How can a small protein hold on to a surface where greasy and charged side chains lie side by side? This site on ATP synthase subunit delta from Malacoplasma is largely helical, with isoleucines set among lysines, glutamates and asparagines. A binder must cover the hydrocarbon without stranding polar groups away from both water and a partner.

Target sequence: MNLTSQIHEYASALYSIALENDKKFVDDVQDVFLAFKNNNEIISILSSLNLSKNERKKIVGKIFNNEINKLIINFMYLLIDNEFFENIILIIKDFFKIFDEEKQILHVKIYTPFALDENQLSKILELIKIKTKKELVYDIIIDPALIGGIKITYNNNVLDFSIKGKINSLKDKLHNINEGGER

Starting binder, 68 residues: SAAERLSKFKDSDDPTIRQLVRFILRQMAMPNPDKKIVKNLNQFLIDEFPEEELKEASRLGIRELDAQ

All structures and binding effects described here come from computation, not measurement. Each mutant is built on, and compared with, the best design so far, called the working design.

## Mutant 1: F23Y and D47N

Is the mutant carrying F23Y and D47N predicted to bind less or more avidly than the starting design? Less avidly, and neither replacement is kept.

In the binder, Phe23 of helix 2 rests against the target's Asn39, Glu41 and Ile42, while Asp47 of helix 3 forms a salt bridge with the target's Lys62. The mutant has no reliable pose. An added hydroxyl may crowd the first site and a neutral amide may weaken the second, but the effects cannot be separated.

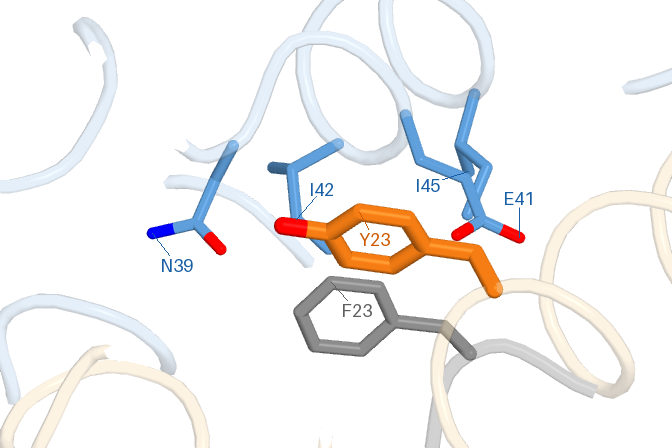
F23Y, overlaid on the earlier pose near Asn39, Glu41, Ile42 and Ile45, with the old side chain gray, the new one orange and target residues blue. Dashes in these pictures mark polar contacts in a single prediction; the description keeps to bonds found in a majority of the models.

## Mutant 2: Q27I

Does Q27I improve predicted binding, or is it a liability? It is a liability, and is dropped.

Gln27, on binder helix 2, hydrogen-bonds to the target's Asn39. Isoleucine cannot make that bond, which may explain the loss, although the mutant's placement is too uncertain to say.

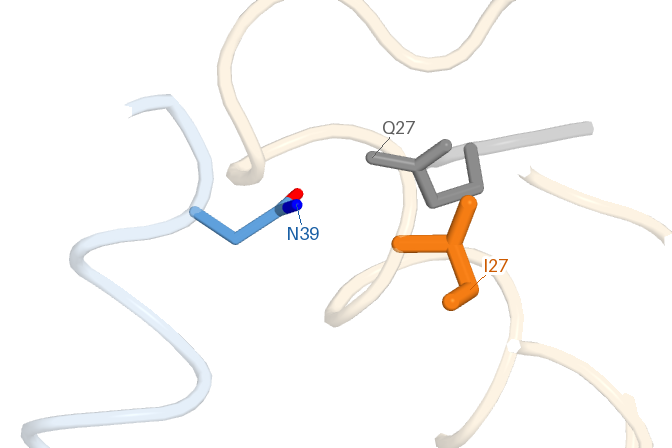
Q27I, overlaid on the earlier pose beside the target's Asn39.

## Mutant 3: F44Y

What does F44Y do to predicted binding? It enhances it, and this mutant becomes the working design.

On binder helix 3, Phe44 lies against the target's Lys58, Ile59 and Lys62, and Tyr44 keeps the same partners. No new contact accounts for the gain. Plausibly the ring still covers the isoleucine and the lysines' hydrocarbon stems, while the hydroxyl suits the charged, wet surroundings.

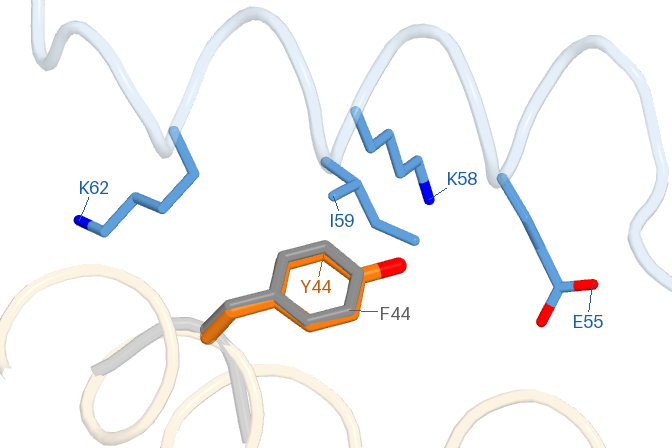
F44Y among the target's Glu55, Lys58, Ile59 and Lys62.

## Mutant 4: L20M

Would the binder be expected to bind better or worse after L20M? Far worse, so leucine stays.

Leu20, on binder helix 2, nestles against the target's Ile45 and Ile59. With methionine, no dependable pose emerges. Both side chains are hydrophobic, so shape probably matters: a longer, more flexible chain may fill this space less well than a compact, branched one.

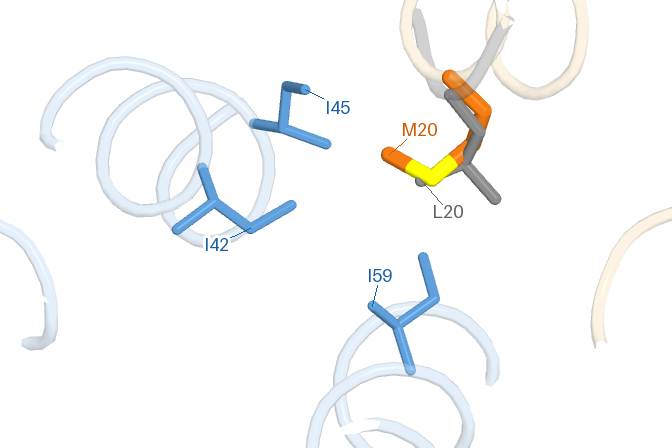
L20M near the target's Ile42, Ile45 and Ile59.

## Mutant 5: D34I

Is the D34I mutant predicted to hold the target less or more avidly? Much less avidly, and it is set aside.

The binder's Asp34 only grazes the target's Asn39, yet the isoleucine version cannot be placed with confidence. So light a contact hardly explains the size of the loss. Asp34 sits in the loop before helix 3, where aspartate can cap a helix, so the damage may be to the binder's own structure.

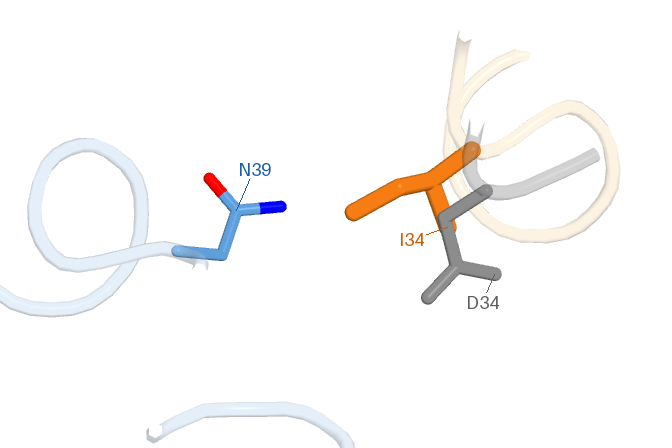
D34I beside the target's Asn39.

## Mutant 6: Q19E

Does Q19E help predicted binding, or hinder it? Neither; it is about neutral, and the working design stands.

Gln19, on binder helix 2, leans on the target's Ile45 and hydrogen-bonds to its Ser48. Glutamate, almost the same shape, keeps the packing but loses the bond. That bond therefore seems to contribute little.

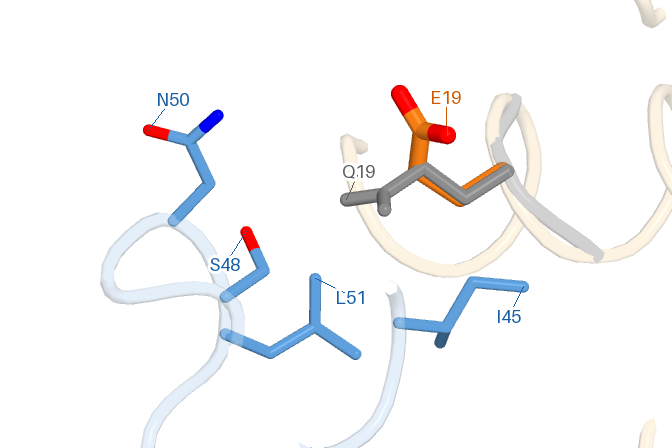
Q19E near the target's Ile45, Ser48, Asn50 and Leu51.

## Mutant 7: R22Q and D47E

What do R22Q and D47E together do to predicted binding? They enhance it, and both enter the working design.

Binder position 22, on helix 2, has no lasting target contact as arginine or glutamine. Glu47 preserves the salt bridge to the target's Lys62, perhaps with an easier reach than aspartate. Elsewhere, the binder's Asp14 no longer sits near the like-charged Glu55 of the target, though binder Ile37 and Leu41 lose their respective contacts with target Ala35 and Ile63. Less repulsion could help, but neither replacement can be credited alone.

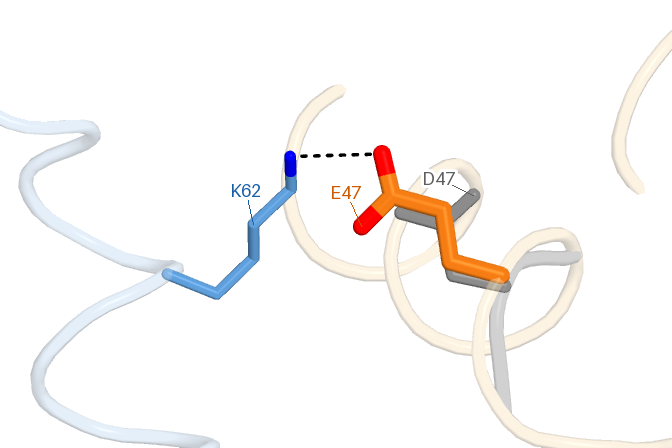
D47E beside the target's Lys62.

## Mutant 8: K36R

Should the binder bind better or worse after K36R? Better, by prediction, and Arg36 is carried forward.

Either residue at this helix 3 position forms a salt bridge with the target's Glu67. With arginine, binder Ile37 again meets target Ala35, and binder Leu41 again meets target Ile63. The gain may come from this closer seating of the helix.

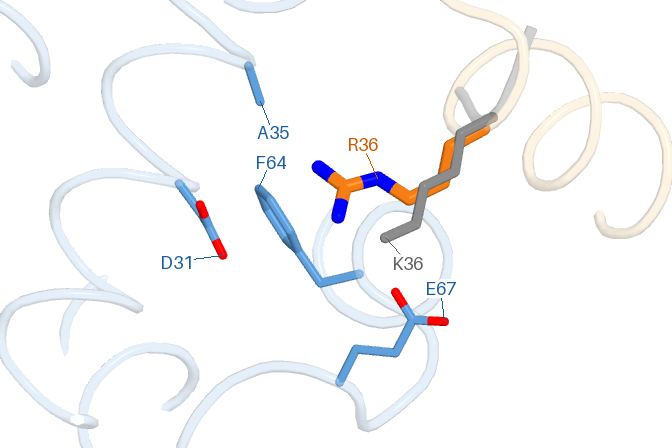
K36R near the target's Asp31, Ala35, Phe64 and Glu67.

## Mutant 9: I37S

Is the I37S mutant expected to bind less or more avidly than the working design? Far less avidly, so Ile37 is retained.

From helix 3, the binder's Ile37 covers the target's Ala35 and Ile63. The serine mutant yields no trustworthy arrangement of the two proteins. A small, polar side chain presumably leaves this hydrophobic patch uncovered.

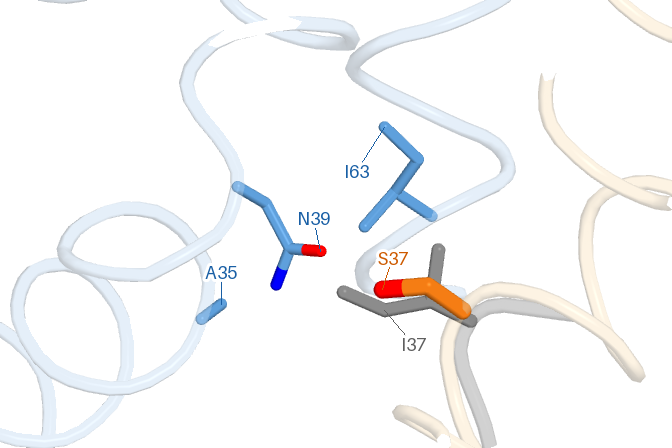
I37S near the target's Ala35, Asn39 and Ile63.

## Mutant 10: R36K and N42A

Does combining R36K with N42A improve predicted binding, or is it a liability? It improves binding, and the pair is adopted.

Binder Lys36 bridges to the target's Glu67 just as arginine does. Position 42, also on helix 3, makes no regular contact as asparagine or alanine. Restoring lysine leaves N42A as the only difference from mutant 7, which this design surpasses, so alanine appears useful, perhaps because it favors a helix more than asparagine does. Whether the return to lysine itself helps is unknown.

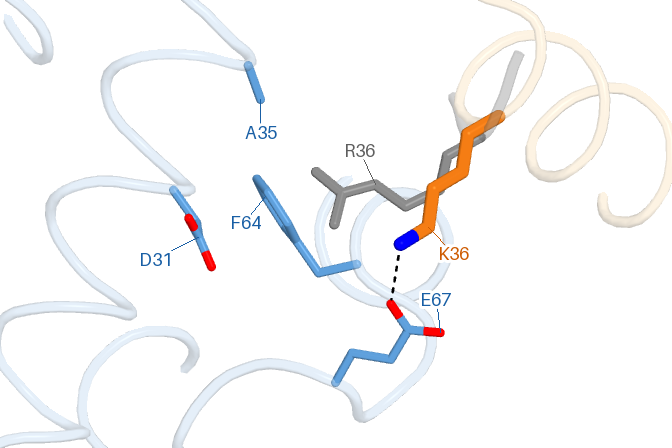
R36K near the target's Asp31, Ala35, Phe64 and Glu67.

## Mutant 11: T16Y

What effect does T16Y have on predicted binding? It impairs it severely, and is not kept.

Thr16, near the start of binder helix 2, sits against the target's Glu55 and hydrogen-bonds to it. With tyrosine, the binder's position becomes uncertain. Tyrosine also has a hydroxyl, but carries it on a bulky ring, probably too far out to make the same bond.

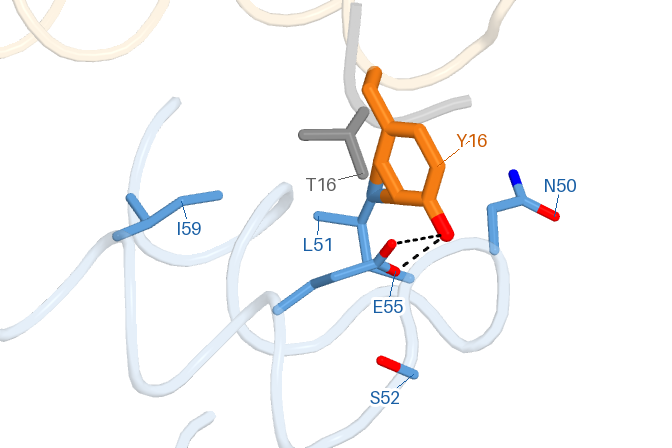
T16Y near the target's Asn50, Leu51, Ser52, Glu55 and Ile59.

## Mutant 12: E51P

Would predicted binding be better or worse after E51P? Much worse, and the working design is unchanged.

Binder position 51 lies in a loop after helix 3 and has no sustained target contact as glutamate or proline, so contacts offer no explanation. Proline restricts the backbone and might distort the neighboring helix.

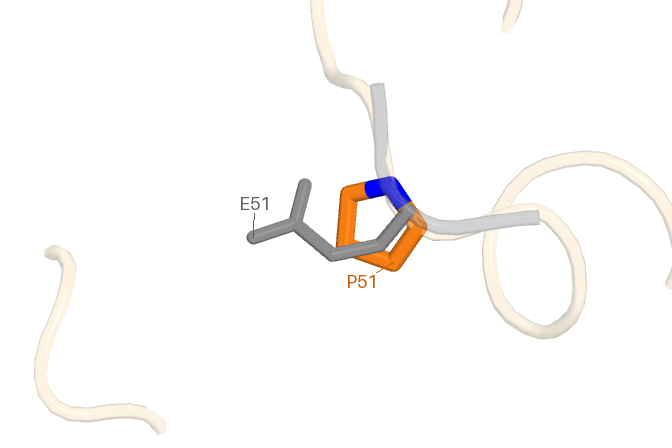
E51P, with no target residue close enough to be drawn.

## Mutant 13: Q19E

On the present working design, is Q19E predicted to make binding less or more avid? About equally avid, so glutamine remains.

As in mutant 6, binder Glu19 keeps its contact with the target's Ile45 and gives up the hydrogen bond to Ser48. The intervening replacements have not altered this position's apparent tolerance of an acid.

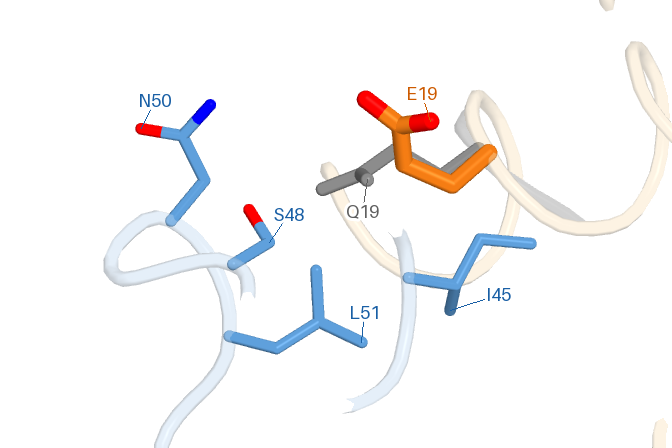
Q19E near the target's Ile45, Ser48, Asn50 and Leu51.

## Mutant 14: F23K and N40F

Do F23K and N40F improve predicted binding, or are they a liability? Together they are a serious liability, and both are discarded.

The binder's Phe23 lies on the target's Glu41 and Ile42, and Asn40, on binder helix 3, hydrogen-bonds to the backbone of target Ile63. No convincing pose is found for the mutant. Lysine brings a charge toward an isoleucine, while phenylalanine adds bulk and cannot make the backbone bond. Either could be responsible.

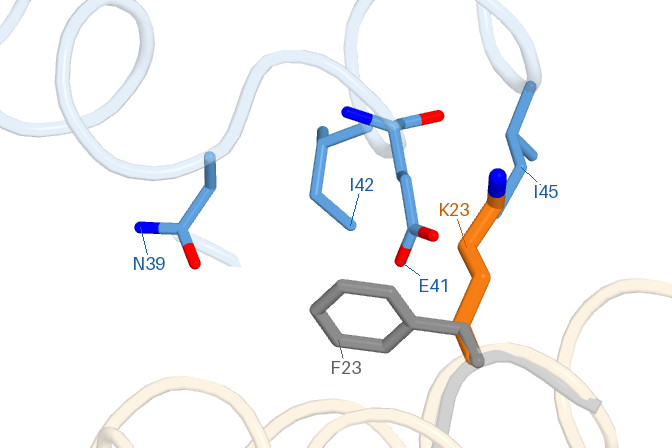
F23K, overlaid on the earlier pose near the target's Asn39, Glu41, Ile42 and Ile45.

## Mutant 15: T16H and N40D

What do T16H and N40D do to predicted binding? They greatly impair it, and neither is retained.

The replacements affect the binder's hydrogen bonds from Thr16 to target Glu55 and from Asn40 to the target's Ile63 backbone, and the resulting pose is unreliable. Histidine, like tyrosine, may be too large at 16. Aspartate matches asparagine in size but cannot donate a hydrogen bond, which would matter if the partner is the backbone carbonyl. The loss cannot be assigned to either alone.

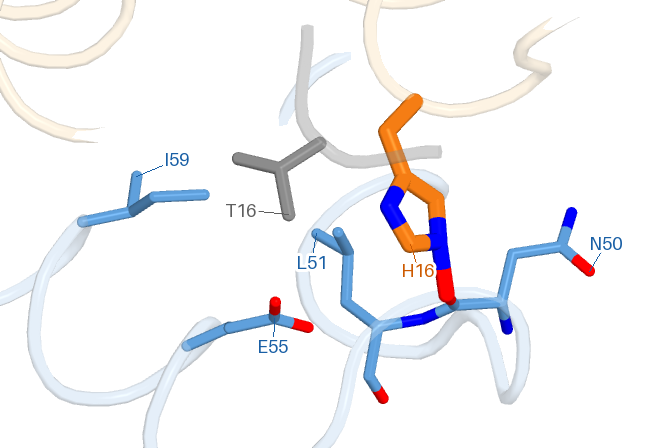
T16H near the target's Asn50, Leu51, Glu55 and Ile59.

## What this target wants

The best design is mutant 10, carrying R22Q, N42A, F44Y and D47E. It is predicted to bind far better than the start, with a confidently modelled interface.

Final binder: SAAERLSKFKDSDDPTIRQLVQFILRQMAMPNPDKKIVKNLAQYLIEEFPEEELKEASRLGIRELDAQ

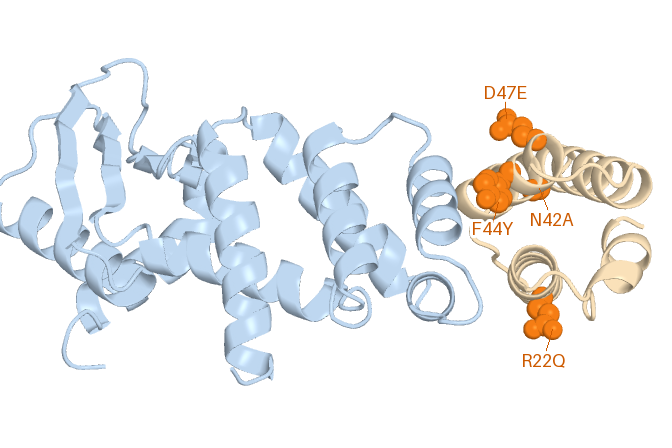
The final complex, with the target pale blue, the binder pale orange and side chains that differ from the start as orange spheres.

The predictions favor two binder helices laying well-fitted hydrophobic side chains over the target's isoleucines: Leu20 on Ile45, Phe23 on Ile42, and Ile37 and Leu41 on Ile63. At binder position 44, where target Ile59 lies between Lys58 and Lys62, tyrosine is preferred to phenylalanine.

Around this core, the favored design matches charges. Binder Arg26 pairs with target Glu41, lysine or arginine at 36 with Glu67, and binder Glu47 and Glu48 with target Lys62 and Lys58. Small polar residues supply hydrogen bonds: binder Thr16 to target Glu55, Asp34 to Asn39, and Asn40 to the Ile63 backbone, though the value of Asn40 is never tested alone. Binder position 19 accepts glutamine or glutamate, and alanine appears to suit the noncontacting position 42.

The predictions argue against a bulky ring at binder position 16, methionine at 20, isoleucine at 27 or 34, serine at 37 and proline at 51. Replacements at 23 and 40 fare poorly too, though only ever in combination with another change, so phenylalanine and asparagine remain the cautious choices there.